Q: What chemical problem does this site on the SnoaL-like domain-containing protein from Actinomycetes pose?

A: It mixes a large tryptophan ring with charged arginines, small polar groups and loop backbone. A binder must cover greasy surface while compensating any polar groups it takes away from water. All structures and binding outcomes here are predictions, with no experimental measurements behind them.

Q: The target sequence is: MDERGARAIVEEMLRRQQAGDDTFLDELVAVDMVNHAAGPQGRSGLAWILRTIDHDLGPVTLGQHHLIGNGDTVAQHLTLHGTHRESTMPLLADVPPSGRPTSWTFIHIWRVADEIIVEHWACRDDMGLLEQVRG

The starting binder, a 79-residue minibinder, is: MKYTLEDVVSALEELPDATEEEREEFVKAFKEFIEKKGKSLDDLSLQDLFDFGLKDPELQKLVVEVADVLEKRAKEENQ

Predicted starting complex, target first:
């Protein structure tokens, strides 16, 4: 997959996420996607992560800052905006729901093969989120 | 994709670290959760598993592992 094609797949995933269209999981994410970041493996692991984020911090909006491709690999720098209404994800488990607005910034790295996302890495500003909700 | 309670039970049996007691507790709690929703045990989805995991944090790891087994089985059946 060339850089232009790989970026297009990640842009389409973002568009569907922002539209609340969860068909991106079935159509753009490999069942056996390898996750190198915290959390479970596969498409079902990504689905669970996104479900818990929406549950704890939703409704969410995504603001993309940079999308940088190199071959089949795409770095996606974005901020998730939400409201801390529940605390079911491990990061928030000992923080009572605060009701505070949140801005949680990530850099994801995605690898795309044959128009399908097959690998994932991430760095997350977890301390920034915690500072916002513990306040 | 639609699953049955039997699909969930057999997926739990594939998990090497789950004890018989843990499997029985999972099935009992999940069955009760689905029945309280008024839903058929023969018409289950991954969303049902995730909703259960959100309600019962102690079982979240098993929920995700079961979902992974079910997704992989569905891929194999479509090939």
């Amino acid at each position: 997959m060339d850089e232009r094609g790989a970026r297009a797949i990640v842009e389409e995933m973002l568009r569907r996420q922002q539209a609340g269209d969860d068909t991106f999981l079935d159509e753009l994410v490999a069942v056996d996607m390898v996750n190198h970041a915290a959390g479970p493996q596969g498409r079902s692991g990504l689905a669970w992560i996104l479900r818990t984020i929406d549950h704890d911090l939703g409704p969410v909006t995504l603001g993309q800052h940079h999308l940088i491709g190199n071959g089949d690999t795409v770095a996606q720098h974005l901020t998730l905006h939400g409201t801390h209404r529940e605390s079911t994800m491990p990061l928030l488990a000992d923080v009572p729901p605060s009701g505070r607005p949140t801005s949680w910034t990530f850099i994801h790295i995605w690898r795309v093969a044959d128009e399908i996302i097959v690998e994932h890495w991430a760095c997350r500003d977890d301390m920034g989120l915690l500072e916002q909700v513990r306040g | 994709m639609k699953y049955t309670l039997e699909d969930v039970v057999s997926a739990l049996e594939e998990l090497p670290d789950a004890t018989e007691e843990e499997r029985e507790e999972f099935v009992k709690a999940f069955k009760e959760f689905i029945e309280k929703k008024g839903k058929s045990l023969d018409d289950l989805s991954l969303q049902d598993l995730f909703d259960f995991g959100l309600k019962d944090p102690e079982l979240q790891k098993l929920v995700v592992e079961v979902a992974d087994v079910l997704e992989k089985r569905a891929k194999e059946e479509n090939q």

How do they meet?

A: The binder's third helix lays Phe50 and Leu54 against the target's helical Trp48 and Arg51, and its Asp51 pairs with that arginine. From the fourth helix, Gln60 and Val64 touch the same tryptophan, Glu71 pairs with target Arg43, and Lys75 rests on target Val31. This is the first baseline, and every edit is to the binder.

Q: Would phenylalanine 50 to lysine, aspartate 51 to leucine and valine 64 to glycine be worth keeping?

A: No, predicted binding declines sharply, with no reliable pose. Phe50 covers target Ala47, Trp48 and Arg51, Asp51 forms a salt bridge, and Val64 touches target Pro40 and Trp48. The edits remove greasy surface and put a positive charge near an arginine, but the blame cannot be divided.

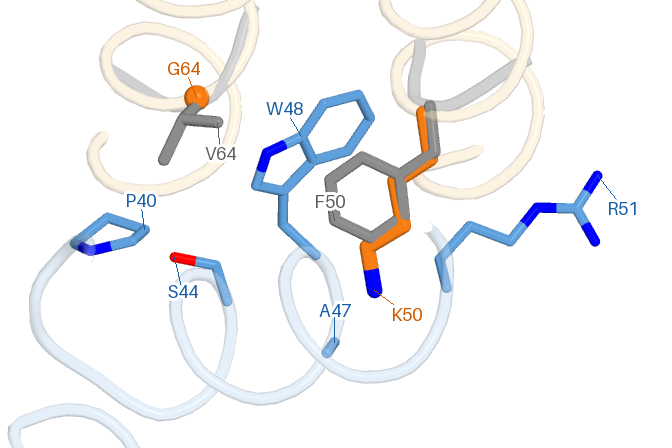
Lys50 and Gly64 overlaid on the baseline pose near target Pro40, Trp48 and Arg51, with old side chains gray, new ones orange and target residues blue. Dashes in these pictures mark polar contacts in a single prediction; the text follows the consensus of the predictions, so the two can differ.

Q: Does leucine 54 to serine strengthen the binder's hold?

A: No, modelled binding gets much weaker, and the binder finds no dependable position. Leu54 lies against target Trp48, Arg51 and His55. Serine is probably too small and polar to cover them.

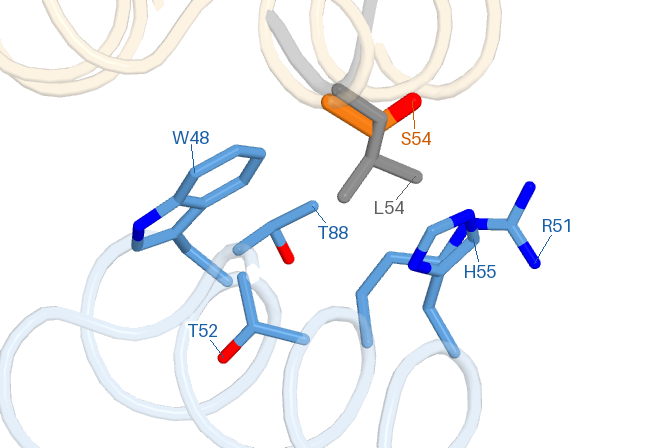
Leucine 54 to serine, overlaid on the baseline pose beside target Trp48, Arg51 and His55.

Q: Will the target be bound less tightly after phenylalanine 50 to lysine and leucine 54 to phenylalanine?

A: Yes, far less tightly by prediction, and the docking is uncertain. Both positions flank target Trp48. Lysine may be repelled by target Arg51, or the new ring may not fit Leu54's space.

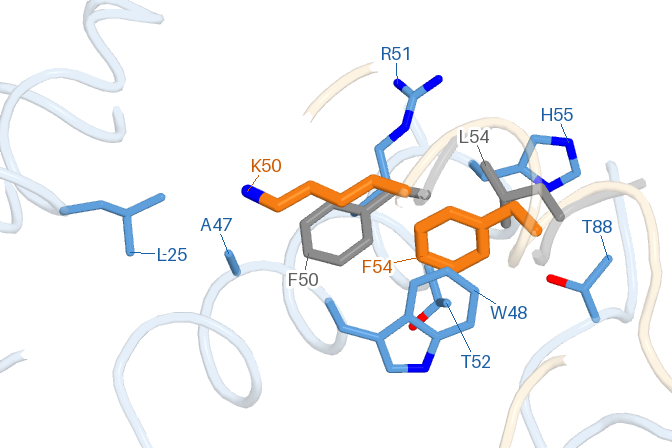
Lys50 and Phe54 overlaid on the baseline pose near target Trp48, Arg51 and His55.

Q: Does aspartate 68 to asparagine, in the fourth helix, weaken or strengthen the grip?

A: It strengthens the predicted grip and enters the baseline. Asp68 only grazes target Ser44, whereas Asn68 hydrogen-bonds to the loop backbone at target Gln41. The amide can donate a hydrogen bond, which a charged carboxylate cannot, and that plausibly explains the gain.

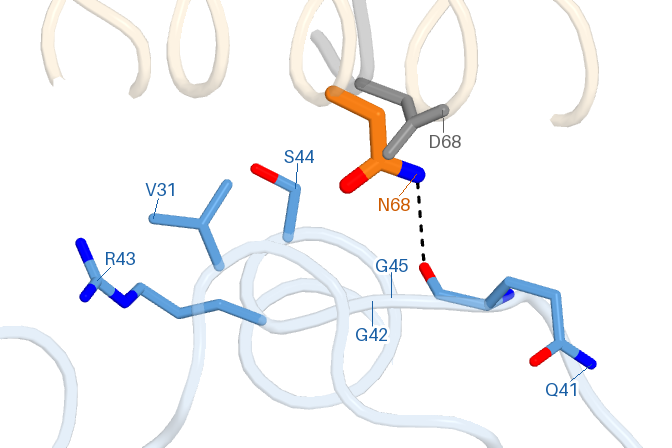
Aspartate 68 to asparagine beside target Gln41, Gly42 and Ser44.

Q: Does a variant with phenylalanine 50 to proline and alanine 67 to isoleucine outperform the baseline?

A: No, it is predicted to underperform badly, without a trustworthy pose. Proline removes the ring lying on target Ala47 and Trp48 and tends to disrupt helices. Isoleucine may crowd target Ser44, which Ala67 brushes from the fourth helix.

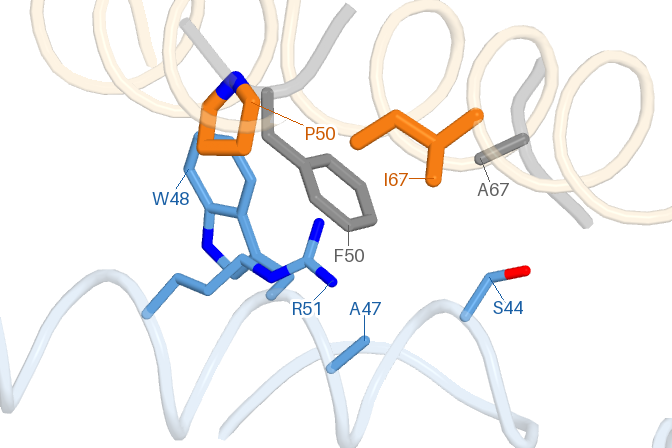
Pro50 and Ile67 near target Ser44, Ala47 and Trp48.

Q: Would lysine 37 to glutamate be worth keeping?

A: Not especially; computed binding barely changes, so the baseline stands. Neither residue makes lasting contact with the target from this spot in the second helix. Binder Val64 picks up target Ser44, to no evident benefit.

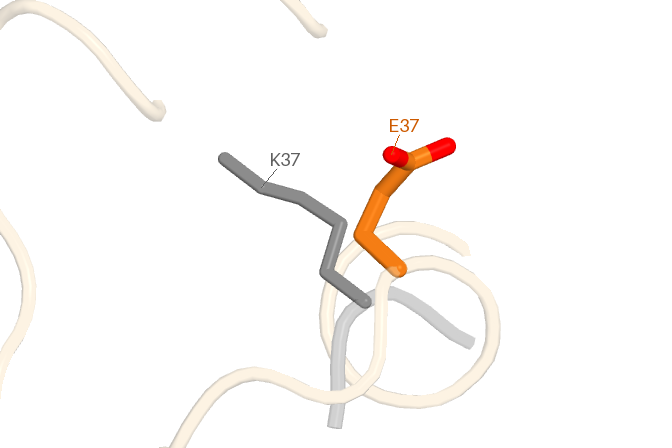
Lysine 37 to glutamate, with no target residue near enough to draw.

Q: Do phenylalanine 50 to tyrosine, asparagine 68 to glycine and glutamate 71 to arginine strengthen the hold?

A: No, predicted binding gets much weaker, and no clear pose emerges. Glycine gives up the amide that reaches target Gln41, and arginine faces target Arg43 with a like charge where a salt bridge stood. The tyrosine's added hydroxyl cannot be judged separately.

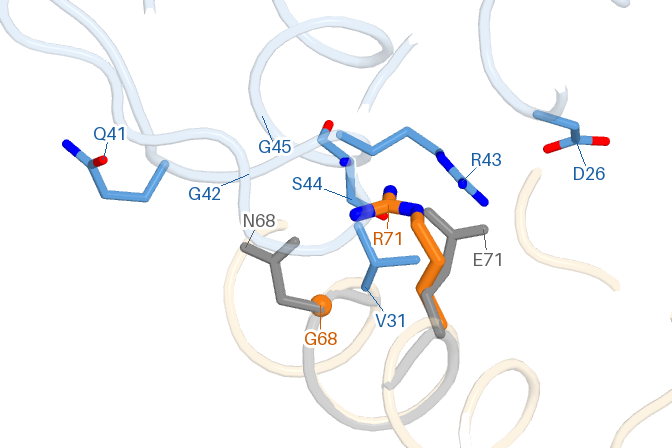
Arg71 and Gly68 overlaid on the baseline pose near target Gln41, Arg43 and Ser44.

Q: Will binding be looser after serine 45 to threonine and glycine 53 to serine?

A: Yes, much looser in the prediction, with the placement in doubt. Binder Ser45 sits in a loop without steady target contact, while Gly53, in the third helix, just reaches target Trp48. There may be no room for a side chain there, though the edit is not isolated.

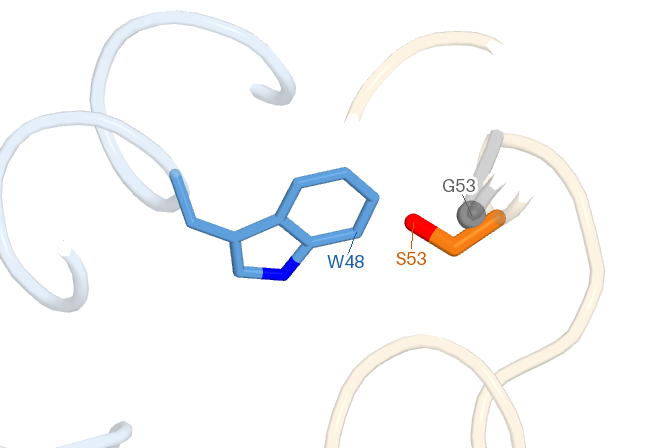
Glycine 53 to serine, overlaid on the baseline pose beside target Trp48.

Q: Does glutamine 60 to isoleucine weaken or strengthen the grip?

A: It greatly weakens the modelled grip, leaving no credible pose. Gln60 lies against target Trp48, so a greasier residue might seem suitable. But isoleucine branches near the backbone and lacks a polar tip, so it may fit neither the space nor its surroundings.

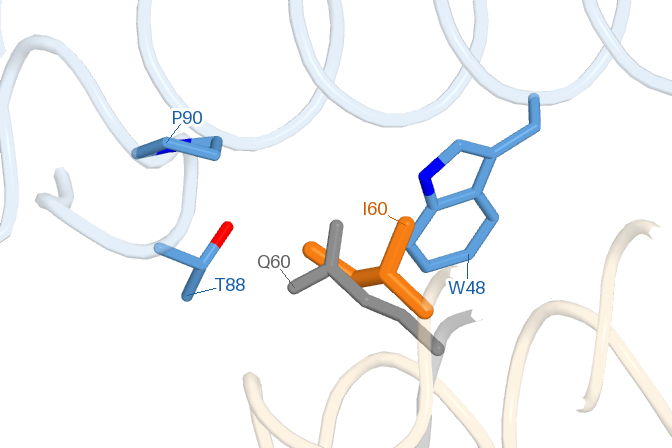
Glutamine 60 to isoleucine, overlaid on the baseline pose near target Trp48, Thr88 and Pro90.

Q: Does a variant with valine 27 to alanine and glutamine 47 to aspartate outperform the baseline?

A: Yes, it is predicted to, and both edits carry forward. In the third helix, Gln47 hardly reaches target Arg51, but Asp47 forms a salt bridge with it. Binder Phe50 gains contact with that arginine as Leu54 loses it. Position 27, in the second helix, stays off the interface, making the charge pair the likelier cause.

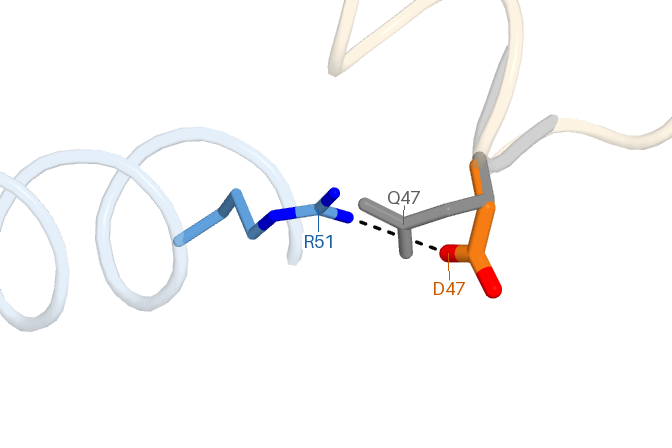
Glutamine 47 to aspartate beside target Arg51.

Q: Would glutamate 71 to aspartate and lysine 72 to arginine be worth keeping?

A: Yes, predicted binding improves, and both join the baseline. Asp71 keeps the salt bridge to target Arg43, loses a hydrogen bond to target Ser44 and gains contact with target Val31. The shorter acid also avoids glutamate's closeness to target Asp26, perhaps easing repulsion. Position 72 only skims Val31 either way.

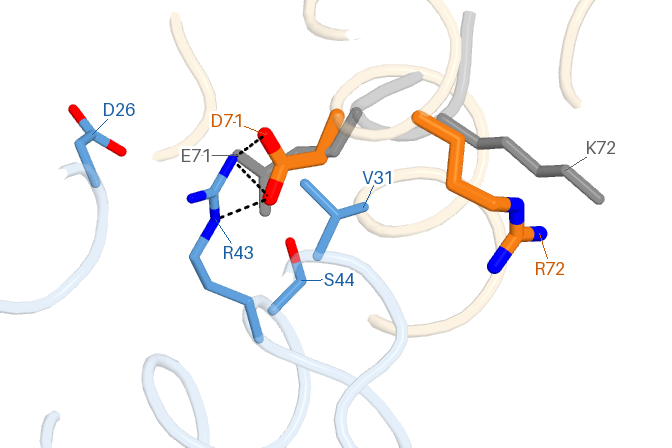
Asp71 and Arg72 near target Asp26, Val31 and Arg43.

Q: Do aspartate 47 to asparagine, phenylalanine 50 to valine and leucine 54 to arginine strengthen the hold?

A: No, computed binding gets far weaker, with no settled pose. Asparagine cannot form the salt bridge to target Arg51, valine offers less cover for target Trp48, and arginine brings positive charge to a hydrophobic contact. Any of these could contribute.

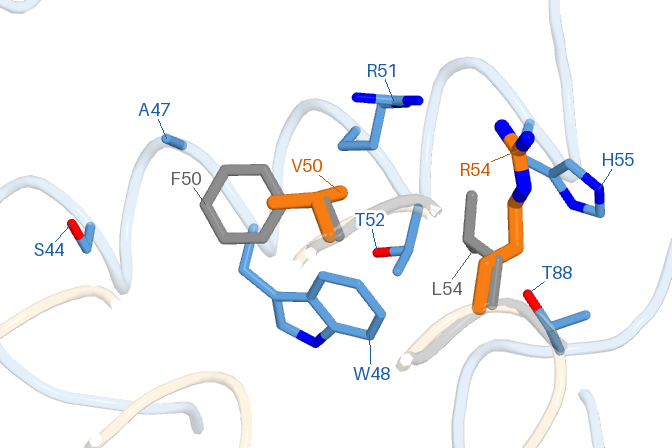
Arg54 and Val50 overlaid on the baseline pose near target Trp48, Arg51 and His55.

Q: Will the target be bound less tightly after tyrosine 3 to phenylalanine, leucine 5 to phenylalanine and lysine 75 to alanine?

A: No, more tightly by prediction, and this becomes the baseline. Positions 3 and 5, in the opening loop and first helix, have no steady target contact. Ala75 touches target Val31 as lysine does, but without a charge. Binder Leu54 regains target Arg51, and Asp71 hydrogen-bonds to target Ser44. The contacts do not reveal which edit is responsible.

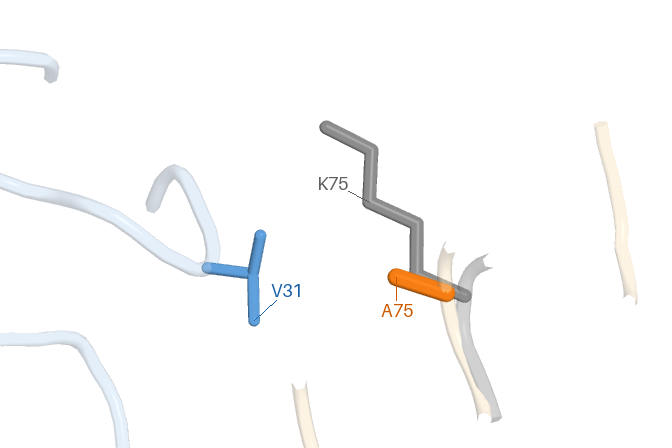
Lysine 75 to alanine beside target Val31.

Q: Do valine 64 to isoleucine and aspartate 71 to glutamine weaken or strengthen the grip?

A: They weaken the predicted grip greatly. Ile64 keeps valine's contacts with target Pro40 and Trp48. Gln71 trades the salt bridge to target Arg43 for a hydrogen bond and loses target Val31 and Ser44, although binder Asn68 picks up a bond to that serine. The missing charge is the likelier culprit, but the extra bulk may matter too.

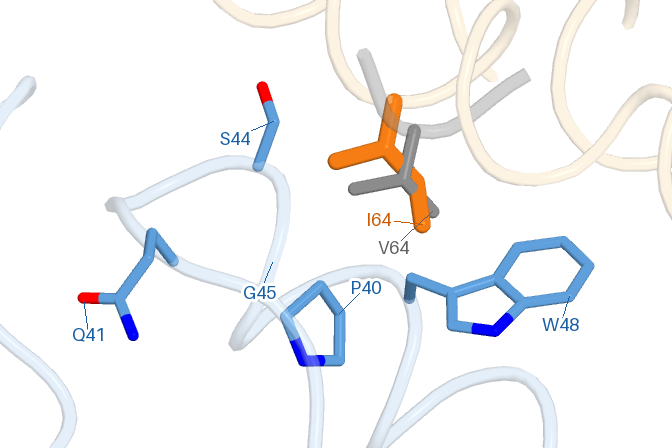
Valine 64 to isoleucine near target Pro40 and Trp48.

Q: Does a variant with glycine 53 to valine, aspartate 71 to methionine and alanine 75 to phenylalanine outperform the baseline?

A: No, it falls far short in the prediction and has no convincing pose. Methionine removes the acid facing target Arg43, while the other edits add bulk beside target Trp48 and Val31. Lost charge and crowding are both plausible causes.

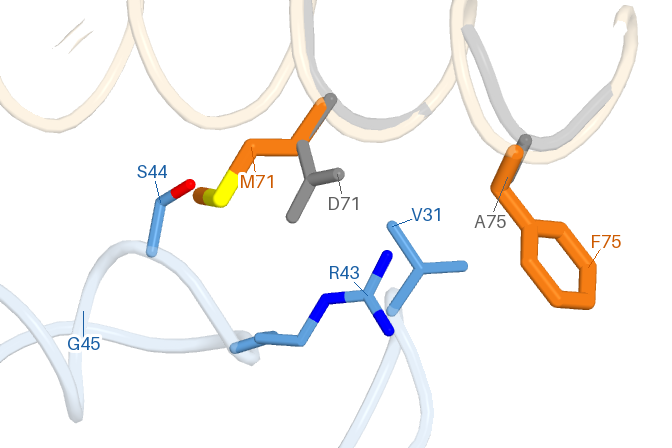
Met71 and Phe75 overlaid on the baseline pose near target Val31, Arg43 and Ser44.

Q: Would aspartate 47 to alanine and alanine 67 to glycine be worth keeping?

A: No, modelled binding declines. Ala47 loses the salt bridge to target Arg51. Gly67 retains alanine's backbone hydrogen bond to target Ser44, though glycine may loosen the helix. Binder Asp71 loses its bond to that serine, while Val63 gains contact with target Trp48.

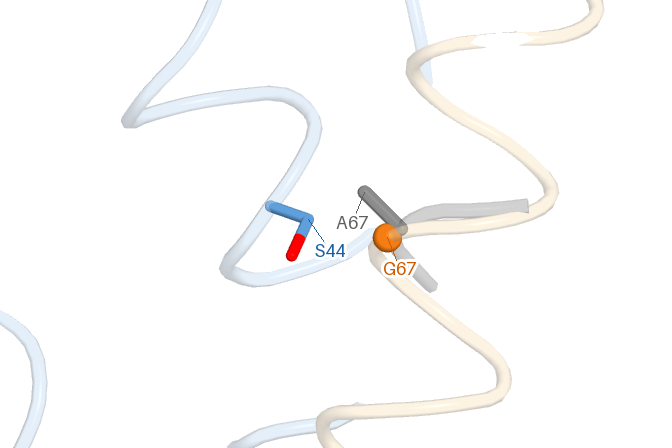
Alanine 67 to glycine beside target Ser44.

Q: Do aspartate 51 to serine and alanine 67 to tryptophan strengthen the hold?

A: No, predicted binding gets much weaker. Ser51 gives up the salt bridge to target Arg51. Trp67 spreads over target Ser44, Ala47, Trp48 and Arg51 but loses the backbone hydrogen bond. Binder Phe50 moves toward target Thr52 and His55, and Leu54 leaves Trp48 and Arg51, suggesting that the big ring displaces useful packing.

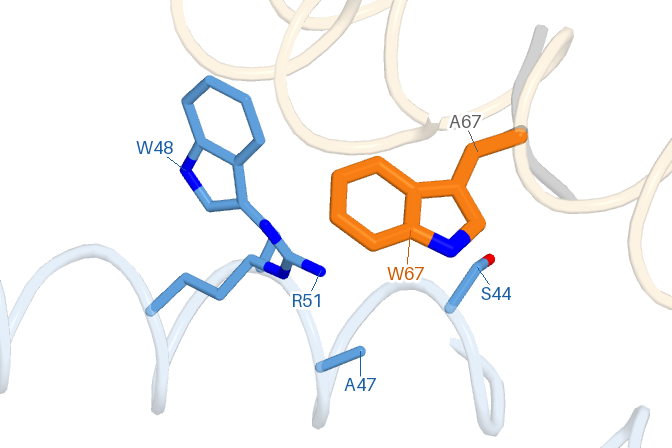
Alanine 67 to tryptophan against target Ser44, Ala47, Trp48 and Arg51.

Q: Will binding be looser after aspartate 47 to threonine, phenylalanine 50 to isoleucine and alanine 67 to isoleucine?

A: Yes, it is expected to be far looser, and the binder shifts. Thr47 touches target Arg51 without a salt bridge and hydrogen-bonds to target Asp22. Ile50 keeps phenylalanine's partners, while Ile67 exchanges the bond to target Ser44 for contact with target Trp48. Binder Asn68 loses its bonds to the target backbone, and Val64 leaves target Pro40. New contacts elsewhere apparently fail to compensate.

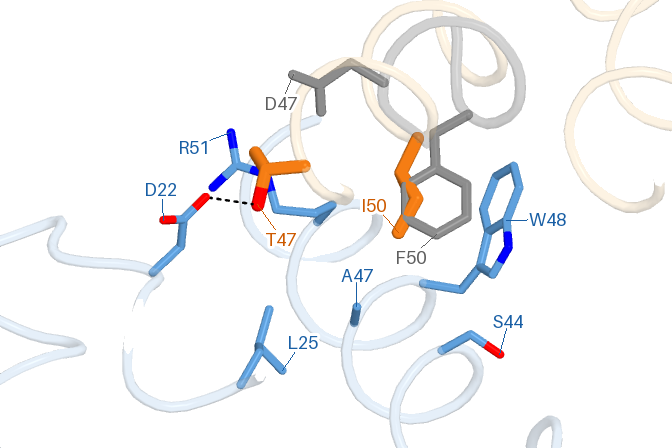
Ile50 and Thr47 near target Asp22, Trp48 and Arg51.

Q: Which design is best overall?

A: The baseline from round 13, which has a confidently modelled interface and is predicted to bind far better than the start. It carries Phe3, Phe5, Ala27, Asp47, Asn68, Asp71, Arg72 and Ala75.

Its sequence is: MKFTFEDVVSALEELPDATEEEREEFAKAFKEFIEKKGKSLDDLSLDDLFDFGLKDPELQKLVVEVANVLDRRAAEENQ

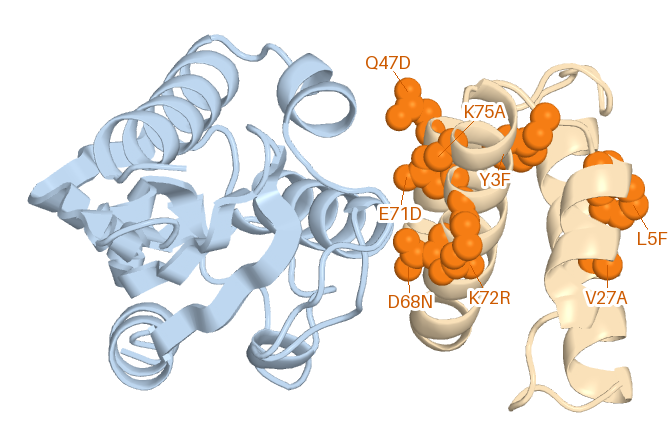
The final complex, with the target pale blue, the binder pale orange and side chains that differ from the start as orange spheres.

Q: What does this target want from a binder?

A: The predictions favor close packing around target Trp48 by binder Phe50, Leu54, Val64 and Gln60, whose amide also reaches the backbone of target Thr88. Around that core they favor acids facing the target's arginines: Asp47 and Asp51 for Arg51, and the short Asp71 for Arg43. Binder Asn68 supplies hydrogen bonds to the backbone of target Gln41 and Ser44, and alanine suffices at binder position 75 against target Val31.

They disfavor serine at binder position 54 and isoleucine at 60, each damaging alone. The combined edits suggest keeping Phe50, leaving Gly53 and Ala67 small, and neither neutralizing the acids nor placing positive charge near the arginines.